A nanobody against the strands and loops of an Erythrobacteraceae lipoprotein

How could a binder grip a surface made largely of β-strands and short side chains? That was the problem at this site on a lipoprotein from Erythrobacteraceae. Threonines, serines and backbone groups offered hydrogen bonds, scattered valines and an isoleucine offered nonpolar surface, and several charges lay among them. Every structure and binding effect described here was computed, and none was measured.

The target, possibly one domain of the protein: MKKLVLVSVLAALAACSQSNTPAEPEATETAAAAAATTTAAAFALQPGVYDYKRSDGLSGINTVNADGTFSNARSTGDVETGKWAQEGGLSCLTPDGEGATKRCYTFTQPDADGKFTGTTAEGVTVEVRKVG

The starting nanobody: QVQLQESGGGLVQAGGSLRLSCKASGINGILNEYTWYRQAPGKERELVALILINGTPYTVDSVKGRFTISRDNVQNTVYLEMNNLKPEDTAVYYCNALDQSRKKNYWGQGTQVTVSS

The two are predicted to dock like this:
């Protein structure tokens, strides 16, 4: 899905400036969208075992399986199950259960120690380290 | 019904060793993960170690190098070998098993480990 990343409201503002606006703003927004597409080349989650700590205080061990499932052994709780997939350049986890909230992350590339970070559209961040 | 029974806890001097066992019975299928948790008096329960169906283990940093998790699929048993025990390891240790196909967790009743200084 391609959305005007420069905030649709602000892009509408720019378009409203002049009815005879050449394709220039849309070419510029296309270039910005291309830059946003480049940002979507973030690290795609791979099967493995991950130690994580979220900005909201949750932590645990997430096991990402090649068959599209995951398990999340929370540090203080039960082991959560669910499905994971790549969706539009994001790595998304959908926990099982009624009312579960899908989480989609833009991940940085892992460093030499296997550490990386993820951010959701809502601004929740997670620090992750591949441990297996 | 799947039932988990921990054993092997007890009183040990600091620097000593214990081996905990958790036997699963009533299994209908494969248990995907075993996880050991512990809870010390007045503290939140915390994850200690887990082991995947293929035997891949993980231990948390605070016990890395001292605790080893393993599983025996013939006996349907998971183990936690604890070496160089410290008083801060004193806790009730709980076994958890995940049946991923049924999306269910099972818990044992726990076994007390007490490490005296």
């Amino acid at each position: 899905m391609k959305k005007l990343v420069l905030v649709s409201v602000l892009a509408a503002l720019a378009a409203c400036s002049q009815s005879n606006t050449p394709a220039e703003p849309e070419a510029t927004e296309t270039a910005a969208a291309a830059a946003a597409t480049t940002t979507a080349a973030a690290f795609a989650l791979q099967p493995g075992v991950y130690d994580y700590k979220r900005s909201d205080g949750l932590s645990g061990i997430n096991t990402v399986n090649a068959d599209g499932t995951f398990s999340n052994a929370r540090s203080t709780g039960d082991v959560e199950t669910g499905k994971w997939a790549q969706e539009g350049g994001l790595s998304c986890l959908t926990p099982d259960g009624e009312g579960a909230t899908k989480r989609c992350y833009t991940f940085t590339q892992p460093d030499a120690d296997g550490k990386f970070t993820g951010t959701t559209a809502e601004g929740v961040t997670v620090e992750v380290r591949k441990v297996g | 019904q799947v039932q988990l029974q921990e054993s092997g806890g007890g009183l040990v001097q600091a620097g000593g060793s214990l081996r905990l066992s958790c036997k699963a019975s009533g299994i209908n299928g494969i248990l995907n993960e075993y996880t050991w948790y512990r809870q010390a008096p007045g503290k939140e329960r915390e994850l200690v170690a887990l082991i995947l169906i293929n035997g891949t283990p993980y231990t948390v940093d605070s016990v890395k190098g001292r605790f080893t998790i393993s599983r025996d699929n013939v006996q349907n048993t998971v183990y936690l070998e604890m070496n160089n025990l410290k008083p801060e390891d004193t806790a009730v240790y709980y076994c958890n098993a995940l049946d991923q196909s049924r999306k269910k967790n099972y818990w044992g009743q726990g076994t007390q480990v007490t490490v005296s200084s």

Residues were numbered sequentially along each chain, not by an antibody scheme. At the start, the binder's framework met the target loop from S75 to D78, CDR1 reached target S71, CDR2 lay over target I61, and CDR3 contacted target F70, V79, T81 and D96. A script chose the replacements, and each variant was built from and compared with the working design, the best so far.

Variant 1. N105Q, in CDR3, improved predicted binding. The asparagine had packed against target V79 and hydrogen-bonded to its backbone. Glutamine did both and also reached target D78, plausibly thanks to its extra methylene. Nearby, binder Y37 moved its hydrogen bond from the backbone of target G77 to that of D78 and packed against both, while binder W107 lost its bond to D78. This variant became the working design.

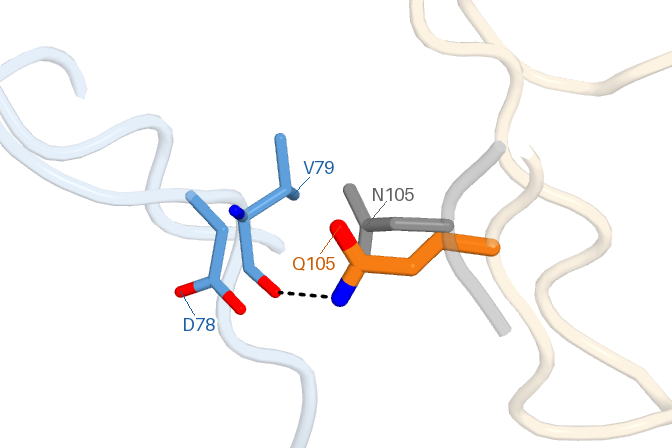
N105Q beside target D78 and V79, with the old side chain in gray, the new one in orange and target residues in blue. In every panel, a dashed line is a polar contact in that particular model; the discussion ignores those that don't recur across predictions.

Variant 2. With L52V in CDR2 and Q100E in CDR3, predicted binding was weaker. Valine preserved the leucine's contact with target T63. Glutamate rested against target T69 but lost the glutamine's hydrogen bond to the backbone of target F70, perhaps because a carboxylate cannot donate one. That loss was the likelier cause, though the replacements were not separated. Neither was kept.

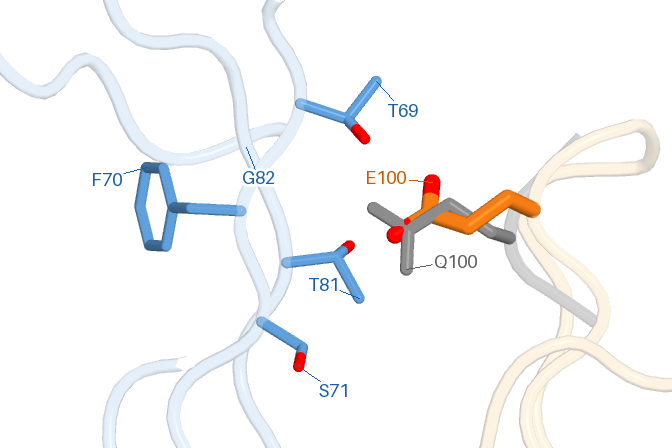
Q100E with target T69, F70, S71 and T81.

Variant 3. E33T in CDR1 and L98H in CDR3 together made a design far less likely to bind, by the model. Threonine, shorter than glutamate, gave up the hydrogen bond to target S71 and found no lasting partner. Histidine lay against target T81 as leucine had. Binder Q100 also left the F70 backbone for target N65 and D67, so two original hydrogen bonds were gone. The pair was discarded.

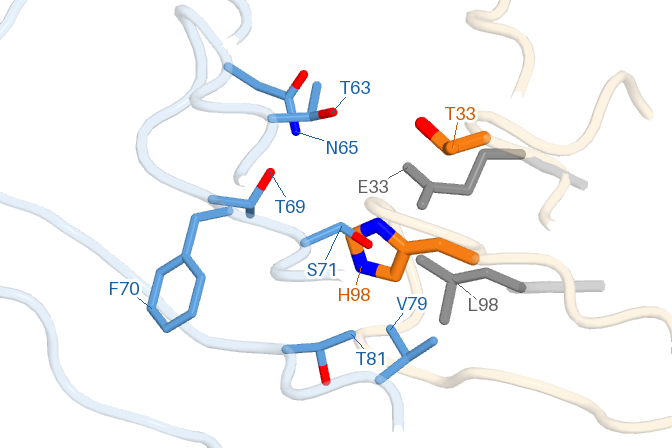
L98H and E33T with target S71, V79 and T81.

Variant 4. The CDR3 replacements Q100N and K103H were predicted to bind worse as a pair. Asparagine lost the bond to the target's F70 backbone and only grazed N65, D67 and T69. Histidine gave up the lysine's salt bridge to target D96, although it also removed a positive charge from beside target K83. Both side chains seemed too short for their predecessors' roles, and both were dropped.

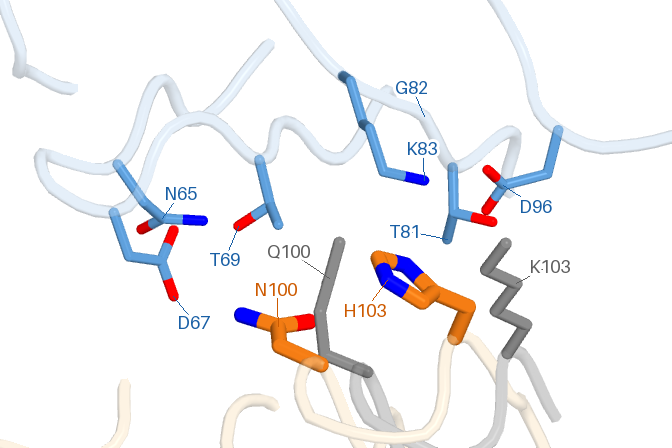
Q100N and K103H with target N65, T69, K83 and D96.

Variant 5. Combining L50Y and Y58L in CDR2 reduced predicted binding. Tyrosine 50 kept the leucine's contact with target I61, added A73, and hydrogen-bonded to T63 and S71. Leucine 58 retained the old ring's contacts with target I61 and V131. These richer contacts did not explain the decline, and the working design stood.

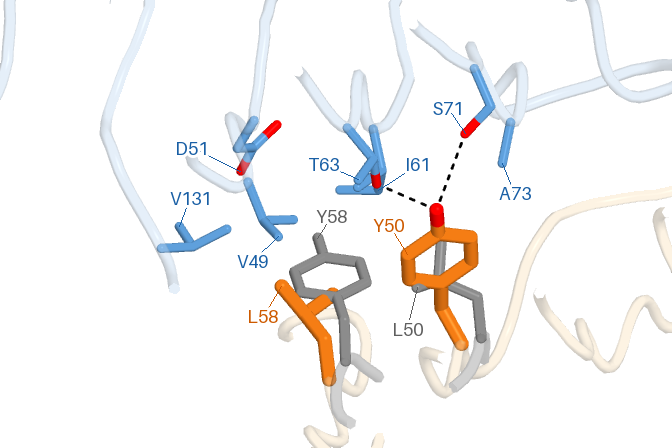
L50Y and Y58L with target I61, T63, S71, A73 and V131.

Variant 6. Q100Y, alone in CDR3, was far inferior by the score. Tyrosine hydrogen-bonded to target N65 and S71 and packed against T69, S71 and T81, yet it lost the F70 backbone bond. Binder Q105 also stopped packing against target D78 and V79. The ring may have disturbed the seating of CDR3 while failing to replace the amide's bond. Glutamine stayed.

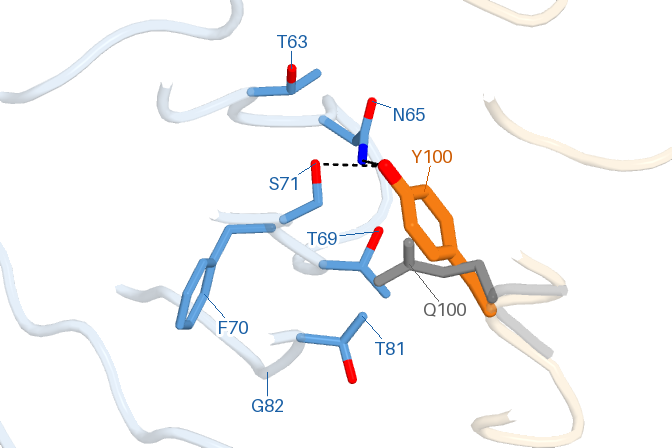
Q100Y with target N65, T69, F70, S71 and T81.

Variant 7. After E33Y in CDR1 and Q105Y in CDR3, predicted binding was much weaker. Tyrosine 33 met target I61 instead of bonding to S71. Tyrosine 105 lay against target A73, G77 and V79 without the glutamine's backbone bond. The binder shifted, and its Y37 lost hydrogen bonds to the backbone of target R74 and D78. Either ring might have caused this, and neither was retained.

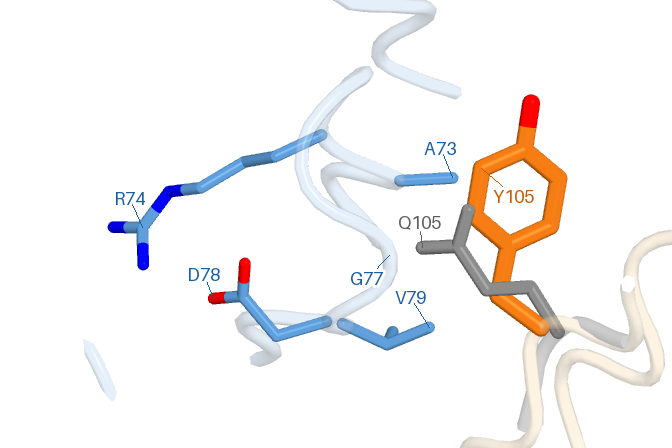
Q105Y with target A73, G77, D78 and V79, the old binder overlaid on the new pose.

Variant 8. L50G, in CDR2, left predicted binding essentially unchanged. Removing the side chain ended its contact with target I61, and binder Y58 lost touch with target V131. The leucine apparently contributed little, perhaps because binder L47 and Y58 also covered I61. With no clear gain, the working design kept L50.

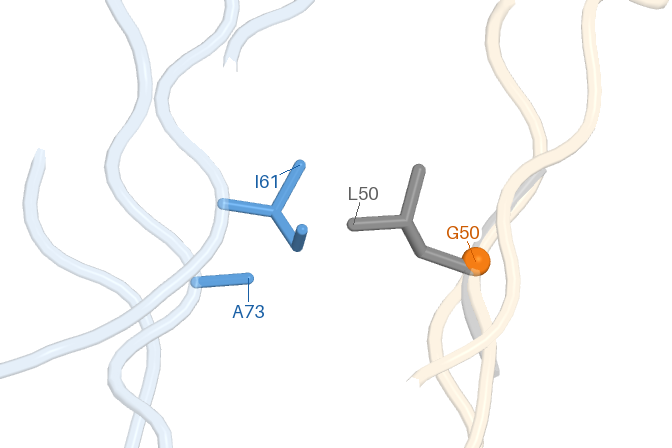
L50G beside target I61 and A73.

Variant 9. A design carrying E33G in CDR1 and Y58P in CDR2 was predicted to bind far worse. Glycine could not reproduce the bond to target S71, and proline kept target V131 but lost I61. The binder moved, and its Y37 again lost its backbone bonds to target R74 and D78. Both replacements could alter backbone shape, so the cause remained uncertain. They were set aside.

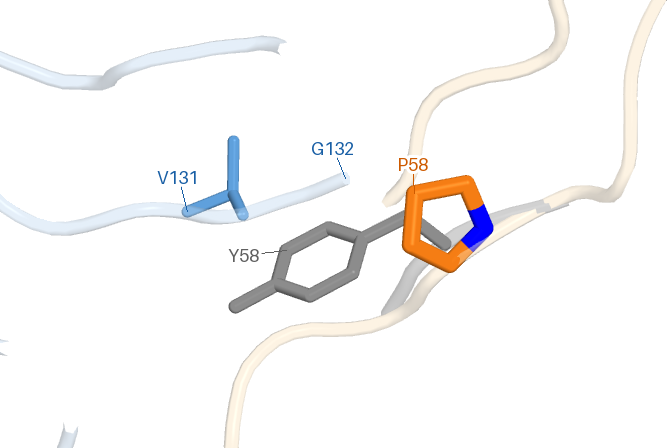
Y58P with target V131 and G132, the old binder overlaid on the new pose.

Variant 10. Y58F, in CDR2, was about level by the score. Phenylalanine packed against target I61 and V131 just as tyrosine had. The hydroxyl thus seemed dispensable: the starting design's bond from Y58 to target D51 was already absent in the working design. Tyrosine remained.

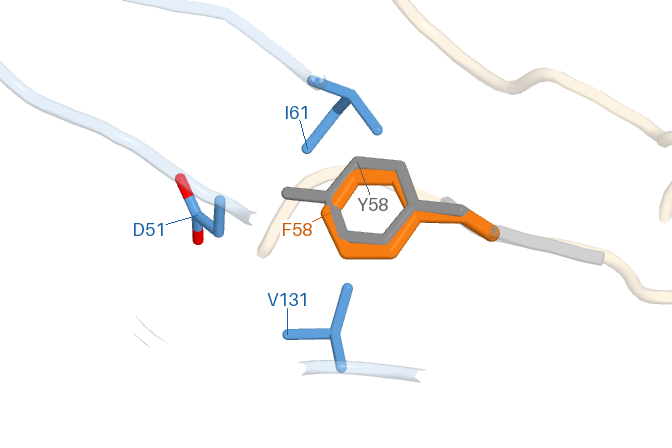
Y58F with target D51, I61 and V131.

Variant 11. With L52E in CDR2, the binder was about as likely to bind, by the model. Leucine had rested on target T63, whereas glutamate lay against target V49 and G132. The whole binder took a different pose, however, so this said little about whether the original pose tolerated a charge there. The replacement was not adopted.

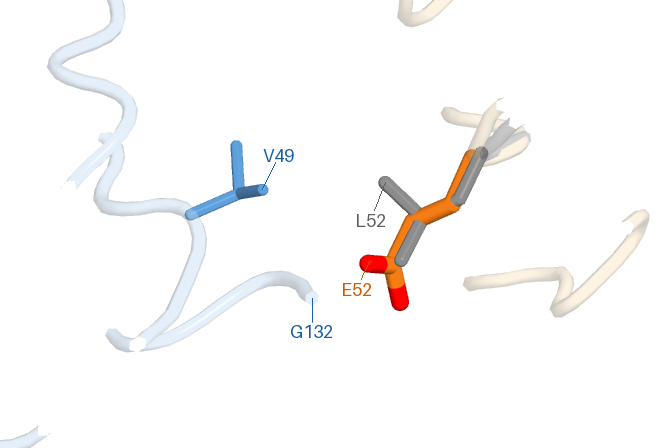
L52E with target V49 and G132, the old binder overlaid on the new pose.

Variant 12. E33Q in CDR1, together with P57S in CDR2, gave stronger predicted binding. Glutamine preserved the glutamate's hydrogen bond to target S71, and position 57 had no persistent target contact before or after. The contacts therefore did not explain the gain. A neutral amide may have been easier to bury, or serine may have relaxed CDR2. Both replacements entered the working design.

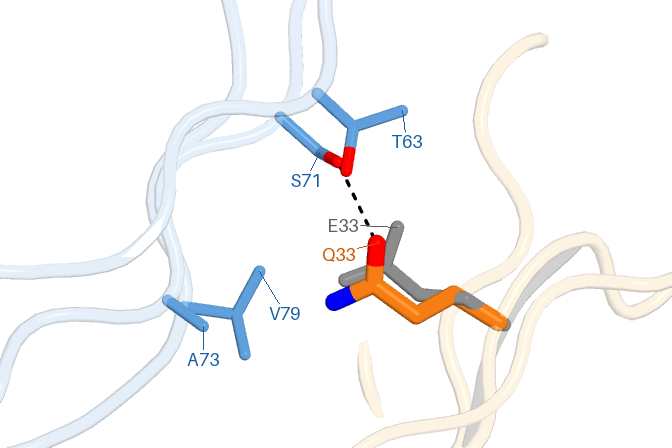
E33Q with target T63, S71, A73 and V79.

Variant 13. Y58E, in CDR2, made little difference to predicted binding. Glutamate kept the contact with target V131 but lost I61, and binder D61 came close to the like charge of target D51. An aromatic ring at 58 appeared unnecessary, but the working design retained it.

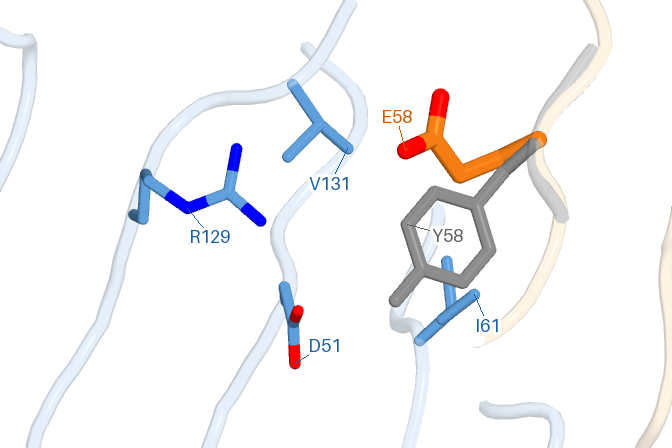
Y58E with target D51, I61, R129 and V131.

Variant 14. For T56M, in CDR2, predicted binding was much the same. Threonine had touched target G132, while the longer methionine reached target V49 and V131. That nonpolar pairing brought no evident benefit, possibly because it lay at the rim of the site. Threonine stayed.

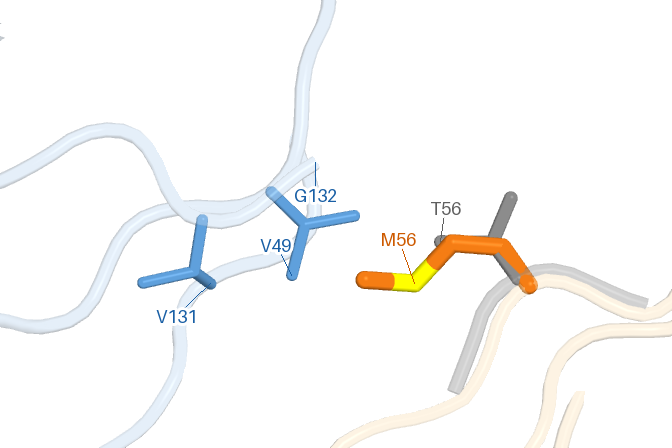
T56M with target V49, V131 and G132.

Variant 15. L50W, in CDR2, sharply reduced predicted binding. Tryptophan kept target I61 and added V49, but binder L52 lost target T63 and binder Q100 lost T69. Since glycine had been tolerated here and tyrosine had appeared in an inferior pair, a large ring probably crowded its neighbours. It was rejected.

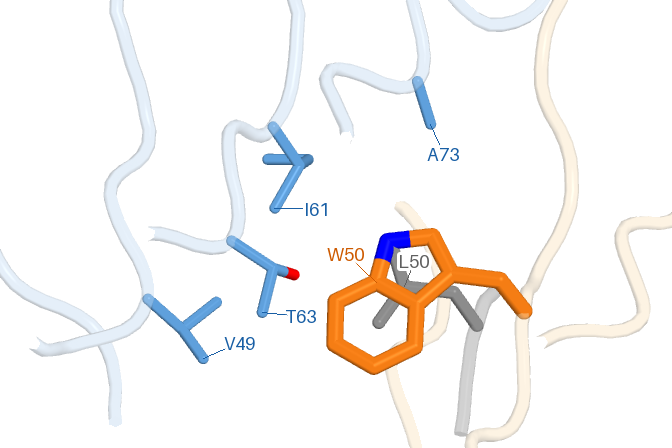
L50W with target V49, I61, T63 and A73.

The best design overall was variant 12, carrying E33Q, P57S and N105Q. It was far superior to the start by the score, and its interface was modelled with confidence.

Its sequence: QVQLQESGGGLVQAGGSLRLSCKASGINGILNQYTWYRQAPGKERELVALILINGTSYTVDSVKGRFTISRDNVQNTVYLEMNNLKPEDTAVYYCNALDQSRKKQYWGQGTQVTVSS

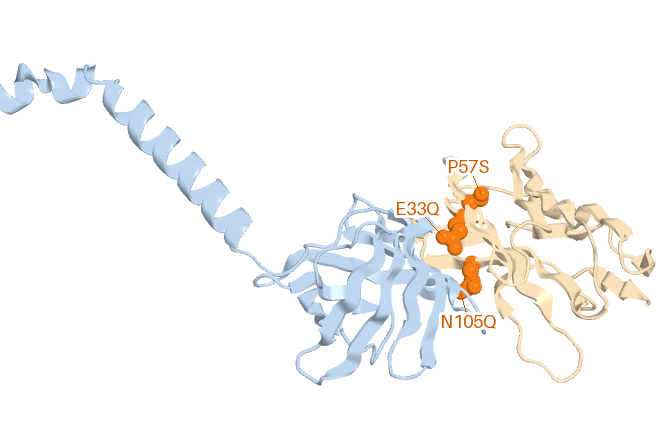
The final complex, with the target in pale blue, the binder in pale orange and side chains that differ from the start as orange spheres.

What did this target want? The predictions favored long, neutral polar side chains: glutamine at binder 33 for target S71, at 100 for the F70 backbone, and at 105 for D78 and the V79 backbone. Every variant that lost one of those hydrogen bonds fared worse, although most carried two replacements. Serine 57 shared in the gain with Q33.

The favored design also held the target's strand and loop from R74 to D78 through framework Y37, E44, R45, L47 and W107, while binder L98 lay on target T81 and K103 paired with target D96. These positions were untested, or changed only in pairs, so their individual importance remained uncertain.

CDR2 was more forgiving in the model, accepting glycine at 50, methionine at 56, and phenylalanine or glutamate at 58. The predictions argued against large rings at 50 and 100 and, less certainly, against rings at 33 and 105 or shorter side chains at 33, 100 and 103. Keeping well-placed hydrogen bonds seemed to matter more than adding contacts.